Editing a minibinder against a Micromonospora nucleoid-associated protein

The target was a nucleoid-associated protein from Micromonospora, or possibly one domain of it. The site lay mainly on helices near the two ends of its chain, with hydrophobic side chains bordered by polar and charged ones.

Target sequence: MVSGQADFSGLLARTQAIEHEVAELAQSMSKSEVVGSAAGGGVTVTVADSDYQAVYIDPQLMESCDADELADLVLAALRDGAEQLRVQASERMTLLTESINRLAG

Starting 93-residue minibinder: HLFLIARLYIKLLKVLFKFNFPEYAEYANRLDSAVIKLPGKDDSYKKVIEEGREILKEYEENGSISKETIEKLKKLIEELEKEVEEEEKKENN

The two are predicted to dock like this:
């Protein structure tokens, strides 16, 4: 079923829907929270709004690791959190890119 | 409707840069500002769409954007800003 009127109205509606989705993505990324981890959860860093909210270190690691080892684990947890944020953005960006590409034809 | 499609790509680039490549965030803003000031310039909108697709495809495939691709974006922005200046001269004369 093909209609010239429906194609034009559909273009406008889909453009508006995609604009809304892009705005929602931006808002979601602003509110995203991730927990980066290392040592199987023995060290975690909570990241939200491009800010560090909390660091957790398992007390047993305090007894078994020296300062250099703990620093490495904190860095690994930070990097894991950053990667989780990147992956979340990448997946949603891909979906929106495909939607815009289909609209552009 | 190329204008609307170009604006969608720019809006997506703004999100991408703000959260993943903040060092490039100003480029998306400059691109948007230039495009808004160039009504009826379909060839310019096509260039924006093509560049936006390239950037988003590189990001999807590699998780990063090459310096070469960013230089292409910068050159496009400069081209559009020059075009804006020429249009403003016509309006003032």
């Amino acid at each position: 079923m093909v209609s010239g009127q429906a194609d034009f109205s559909g273009l406008l509606a889909r453009t508006q829907a995609i604009e809304h989705e892009v705005a929602e993505l931006a808002q979601s990324m602003s509110k995203s929270e991730v927990v980066g981890s290392a040592a199987g959860g023995g060290v975690t860093v909570t990241v939200a709004d491009s800010d560090y909210q909390a660091v957790y270190i398992d007390p047993q690691l305090m007894e078994s690791c020296d300062a250099d080892e703990l620093a490495d684990l904190v860095l690994a947890a930070l990097r894991d959190g950053a990667e989780q944020l990147r992956v979340q953005a990448s997946e949603r960006m891909t979906l929106l890119t495909e939607s815009i590409n289909r609209l552009a034809g | 409707h190329l204008f609307l499609i170009a604006r969608l790509y720019i809006k997506l680039l703004k999100v991408l840069f703000k959260f993943n490549f903040p060092e490039y965030a100003e480029y998306a803003n400059r691109l948007d500002s230039a495009v808004i000031k160039l009504p009826g310039k379909d060839d310019s909108y096509k260039k924006v769409i093509e560049e936006g697709r390239e950037i988003l495809k590189e990001y999807e495939e590699n998780g990063s954007i090459s310096k070469e691709t960013i230089e292409k974006l910068k050159k496009l922005i400069e081209e559009l800003e020059k075009e804006v200046e020429e249009e403003e001269k016509k309006e003032n004369n």

All structures and binding outcomes were computed, not measured. In the starting model, binder helix 1 laid I5, L8, Y9, L12, V15, L16 and F19 along the site, while L56 and E60 of helix 3 met target T97 and T94. Each variant was made from, and compared with, the best design so far, and all edits refer to the binder.

L16->I + G63->D was predicted to hurt binding badly. Binder L16 had rested on target M93, and loop residue G63 had grazed target R86. The variant could not be placed reliably on the target, so its contacts offered no explanation.

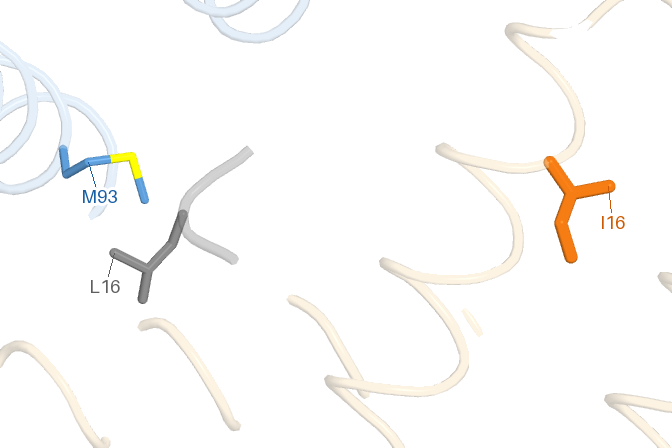
L16->I near target M93, overlaid on the earlier pose, with the old side chain gray, the new one orange and target residues blue. Dashes in these pictures mark polar contacts in a single prediction; the text follows the consensus of the predictions, so the two can differ.

The Y59->W + E60->A pair boosted predicted affinity and was carried forward. On helix 3, Y59 had only brushed target R86, whereas the larger tryptophan covered R86, A89, S90 and M93. A60 gave up contact with target T94 but removed a negative charge near E98, and both new residues made backbone hydrogen bonds to R86. Added burial and reduced repulsion may both have helped.

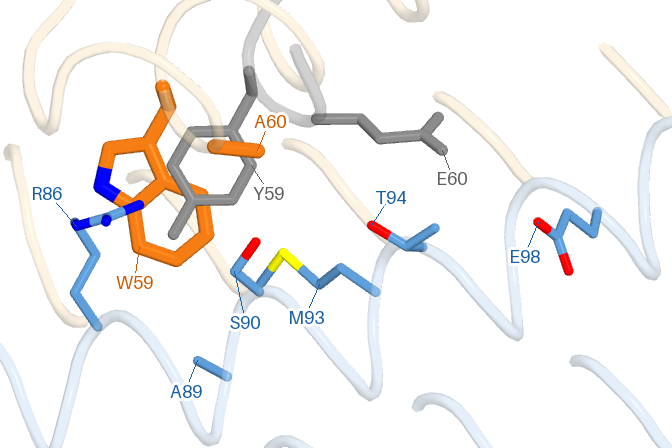
Y59->W + E60->A with target R86, A89, S90, M93, T94 and E98.

The likely effect of V15->D + A60->E was much weaker binding, with no dependable pose predicted. Binder V15 had sat against target L25, A26 and M93, a nonpolar patch where a charge would be costly to bury. The other edit restored the glutamate that had lain near target E98.

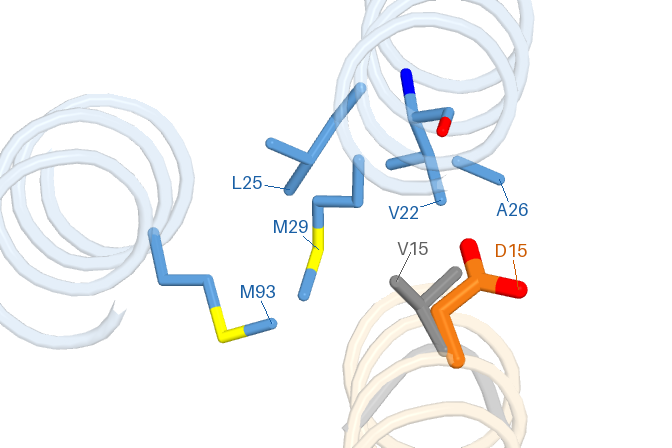
V15->D overlaid on the earlier pose, near target L25, A26 and M93.

With Y9->F + F19->Y included, the binder was expected to underperform the best design so far. F9 still touched target T97 and I100 but lacked the hydroxyl that had bonded to N101. Y19 lost target S30, and the backbone bonds from helix 3 to R86 also disappeared.

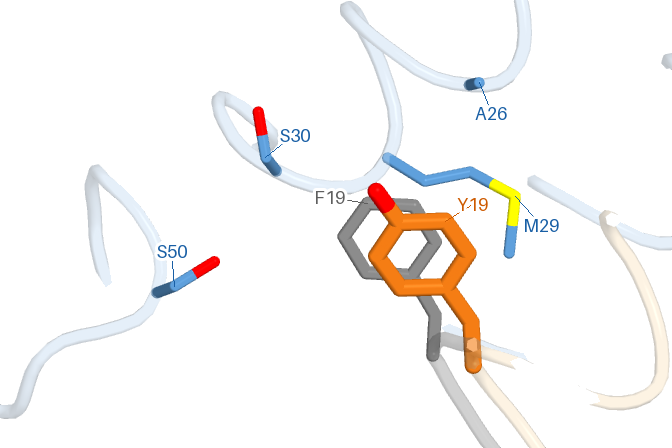
F19->Y with target A26, M29, S30 and S50.

K11->W + V15->N was computed to be strongly affinity-reducing, and gave no reliable pose. The edits removed a lysine beside target E19 and put a polar amide where V15 had met nonpolar residues. Either could have been responsible.

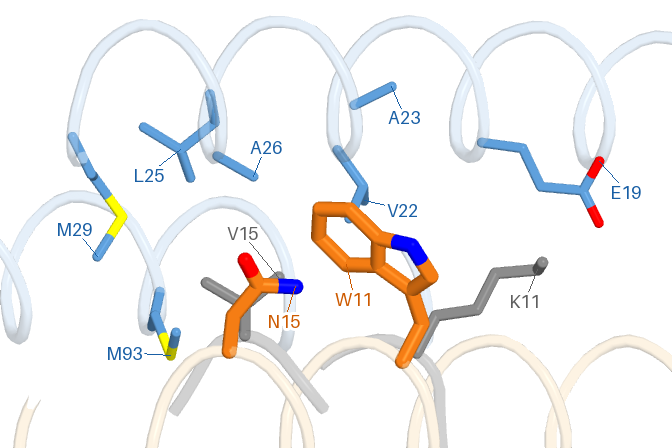
K11->W + V15->N near target E19, L25, A26 and M93.

L8->N + L12->E made the binder bind far worse in the prediction. Binder L8 had contacted target T15, I18, E19 and I100, and L12 had met V22, L96 and I100. No convincing complex emerged, probably because polar groups could not replace this hydrophobic center.

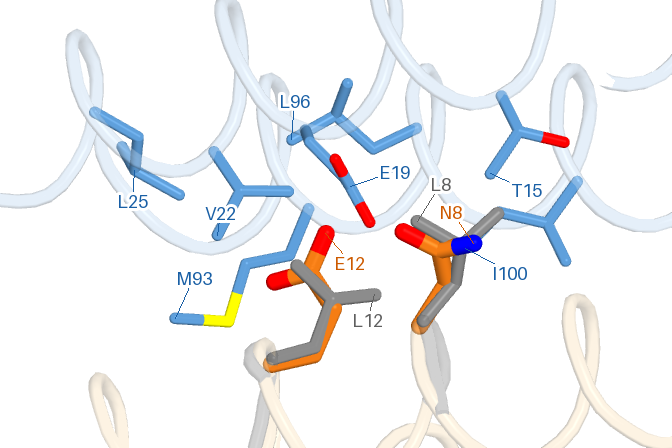
L8->N + L12->E overlaid on the earlier pose, near target T15, E19, V22, L96 and I100.

Y9->N + K11->N seemed to hurt modelled binding. The short asparagines only skimmed target I100 and V22, losing the hydrogen bond to N101 and the contact with E19. Binder L12 also lost packing, and a new contact between binder R53 and target N101 apparently did not compensate.

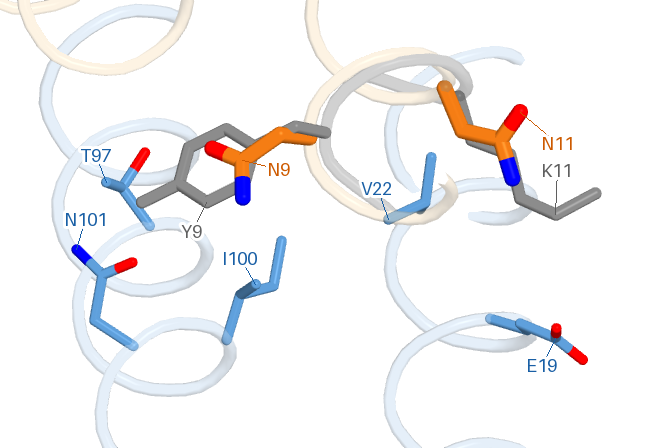
Y9->N + K11->N with target E19, V22, T97, I100 and N101.

The W59->Y + A60->K pair compromised predicted affinity. Tyrosine kept target R86 and M93 but no longer covered A89 and S90, while lysine lay against T94. Neither retained its backbone bond to R86.

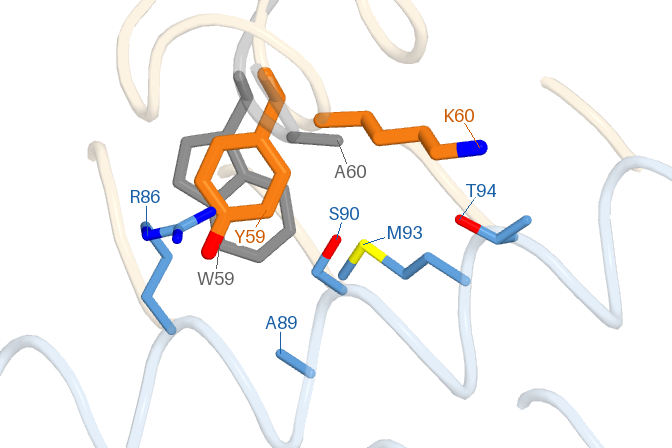
W59->Y + A60->K with target R86, A89, S90, M93 and T94.

The expected effect of I5->V + L8->I was weaker binding. The smaller V5 lost target L103, and I8 lost E19, although binder K11 formed a salt bridge there. Both edits preserved hydrophobicity, suggesting that shape mattered too.

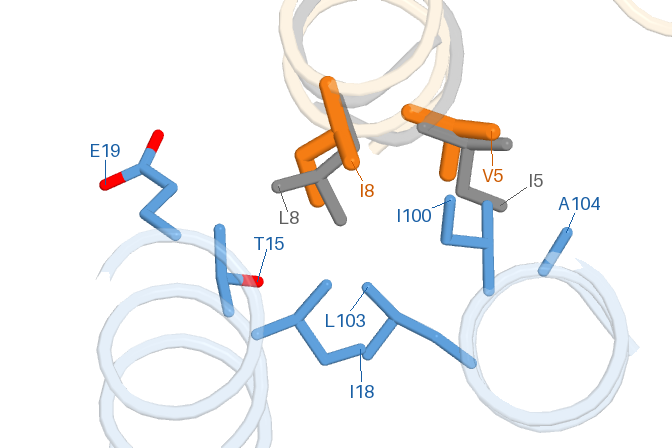
I5->V + L8->I with target T15, I18, E19, I100, L103 and A104.

With L8->M + Y9->K, the binder was predicted to fall far behind the best design so far. M8 held most of leucine's contacts but not target E19. K9 hardly reached T97, I100 and N101, where tyrosine had supplied both a broad ring and a hydrogen bond.

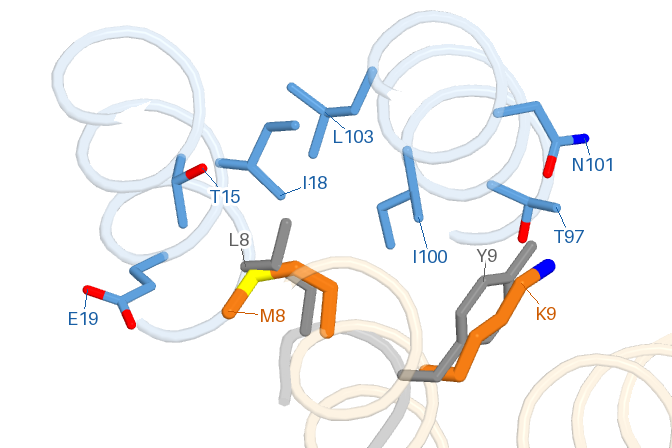
L8->M + Y9->K near target T15, I18, E19, T97, I100 and N101.

F19->N + E61->V was computed to be roughly affinity-neutral and was not kept. N19 retained target M29 but lost A26 and S30, while binder position 61 had no steady contact before or after. The ring at position 19 therefore appeared dispensable.

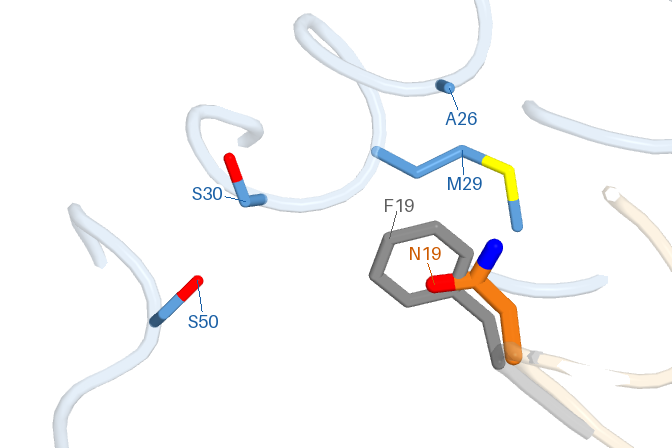
F19->N with target A26, M29, S30 and S50.

L16->W + A60->E made predicted binding far worse and left no trustworthy pose. Tryptophan may have crowded the space L16 occupied against target M93, and glutamate may have renewed the repulsion with E98.

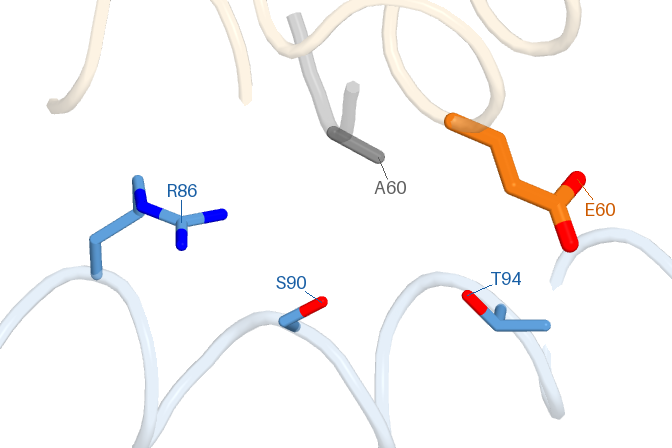
A60->E with target R86, S90 and T94.

L8->K + A60->H seemed to hurt modelled binding severely. K8 formed a salt bridge with target E19 and H60 a hydrogen bond to S90, so new polar contacts were no guarantee of improvement. Losing target T15 and placing a charge against I18 and I100 plausibly cost more.

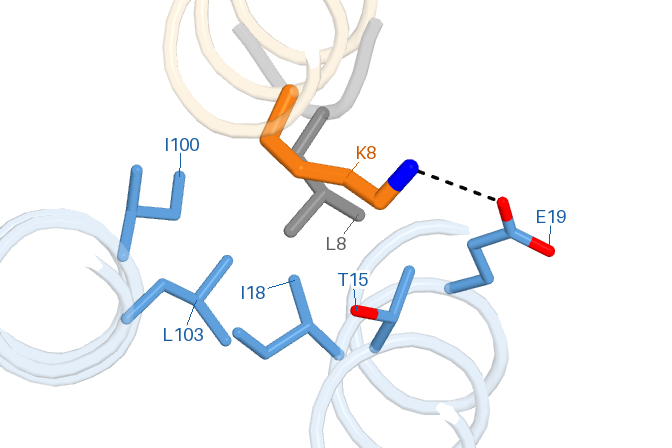
L8->K with target T15, I18, E19, I100 and L103.

The I5->F + F19->M pair left predicted affinity about the same and was set aside. F5 added target L11 and I100 to its contacts, but M19 lost A26, and binder L4 and L12 each lost some packing. Gains and losses may have cancelled.

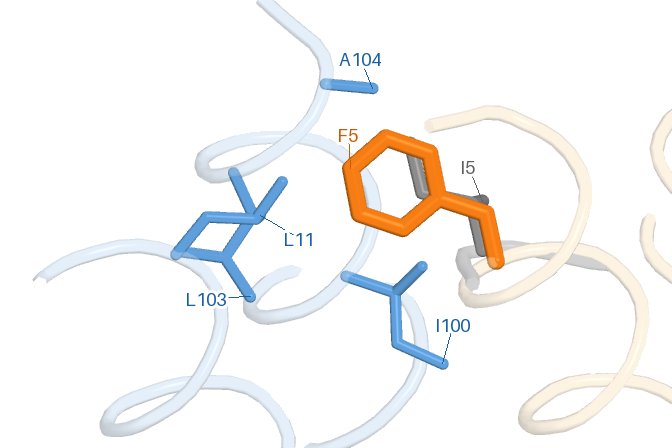
I5->F with target L11, I100, L103 and A104.

The predicted effect of L4->A + W59->Y was weaker binding. Alanine gave up leucine's contact with target L11, tyrosine missed A89, and the backbone bonds to R86 vanished. This again hinted at a preference for tryptophan at position 59, though neither reversion was tested alone.

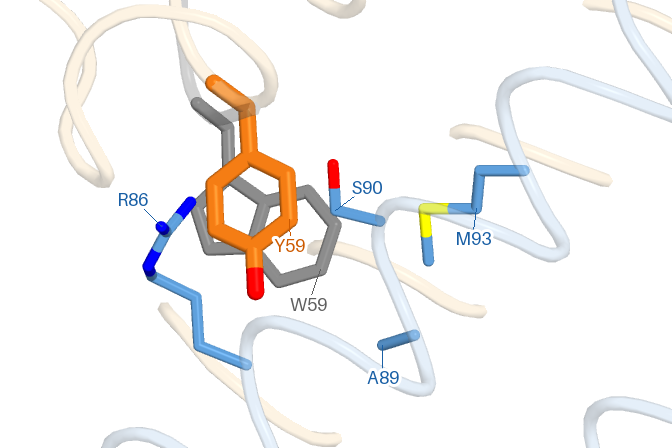
W59->Y with target R86, A89, S90 and M93.

With L8->I + A60->K included, the binder was expected to trail the best design so far by a wide margin. Each edit had appeared in a variant with a milder loss. Their costs may have added up, but without a reliable pose the cause remained unclear.

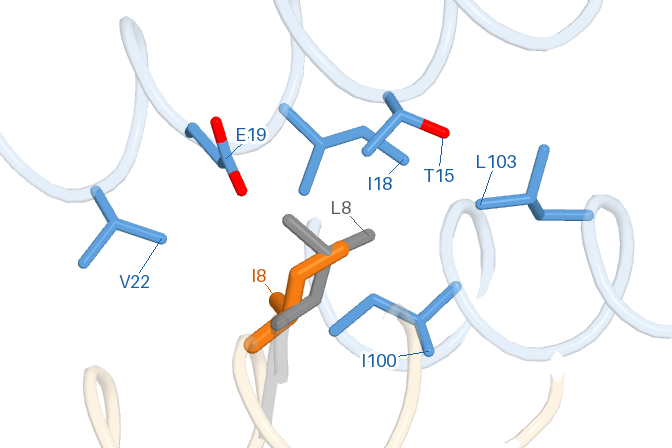
L8->I near target T15, I18, E19 and I100.

L56->V + A60->Q was computed to be affinity-enhancing and became the best design so far. Q60 kept the backbone bond to target R86 and added hydrogen bonds to T94 and to the side chain and backbone of S90. A long, neutral amide plausibly suited these hydroxyls without repelling E98. V56 settled against target M93, which L56 had only grazed. Binder L12 also gained M93 as V15 and L16 lost it, and W59 lost its backbone bond.

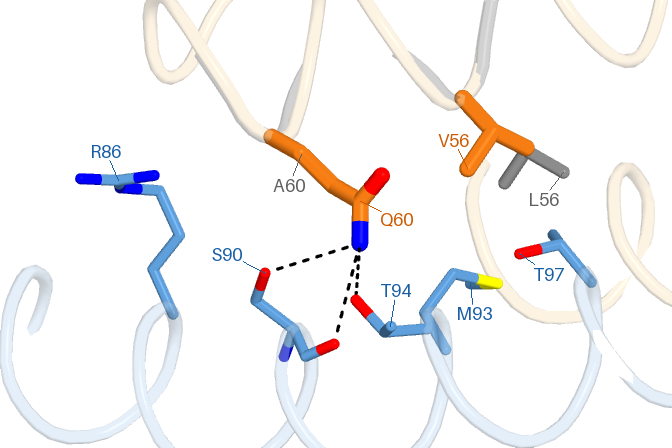
L56->V + A60->Q with target R86, S90, M93, T94 and T97.

L4->M + Y9->E made the binder bind worse in the model. Position 4 shifted from target L11 to T15, while E9 lost T97 and the bond to N101 and scarcely met I100. Like the earlier replacements, glutamate did not reproduce tyrosine's contacts.

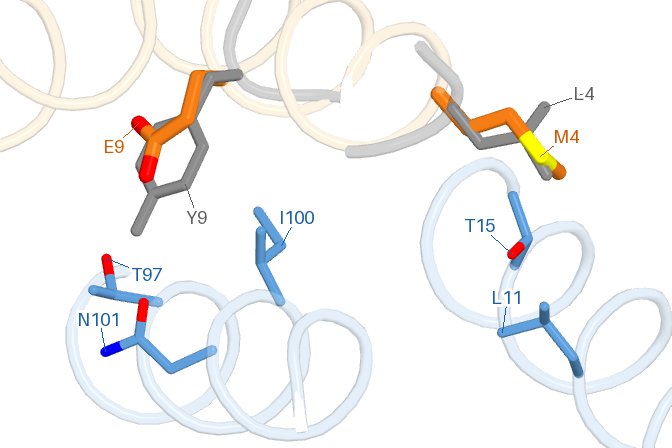
L4->M + Y9->E with target L11, T15, T97, I100 and N101.

I5->S + L76->I seemed to help predicted binding and was kept. Isoleucine had leaned on target L103 and A104, whereas serine stayed against A104 and hydrogen-bonded to the backbone of I100 and A104. A small hydroxyl may suit the exposed backbone near a helix end. Binder L2, V56 and W59 gained contacts, while L12 lost target V22, L96 and I100. Position 76, on helix 4, had no steady target contact with either residue, but an indirect contribution could not be excluded.

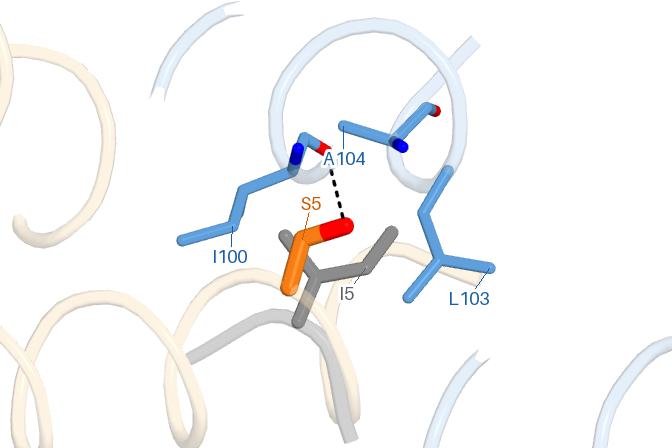
I5->S with target I100, L103 and A104.

That variant was the best overall, with a confidently modelled interface and far better predicted binding than the start. It carried I5->S + L56->V + Y59->W + E60->Q + L76->I.

Final sequence: HLFLSARLYIKLLKVLFKFNFPEYAEYANRLDSAVIKLPGKDDSYKKVIEEGREIVKEWQENGSISKETIEKLKKIIEELEKEVEEEEKKENN

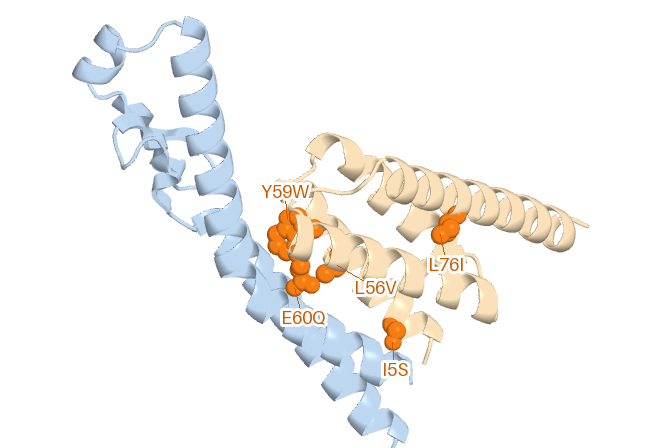
The final complex, with the target pale blue, the binder pale orange and side chains that differ from the start as orange spheres.

The predictions favored a largely hydrophobic face on binder helix 1: leucine at 8 against target I18 and I100, tyrosine at 9 reaching N101, and nonpolar residues at 12 and 15. Serine at 5 suited the target's backbone, and position 19 tolerated asparagine or methionine. On helix 3 they favored valine at 56, tryptophan at 59 over target M29, R86 and M93, and glutamine at 60 beside S90 and T94. Since edits came in pairs, these preferences were inferences. The changes to avoid were replacing L8, Y9 or L16, putting polar groups at 12 or 15, shrinking W59, and placing a charge at 60.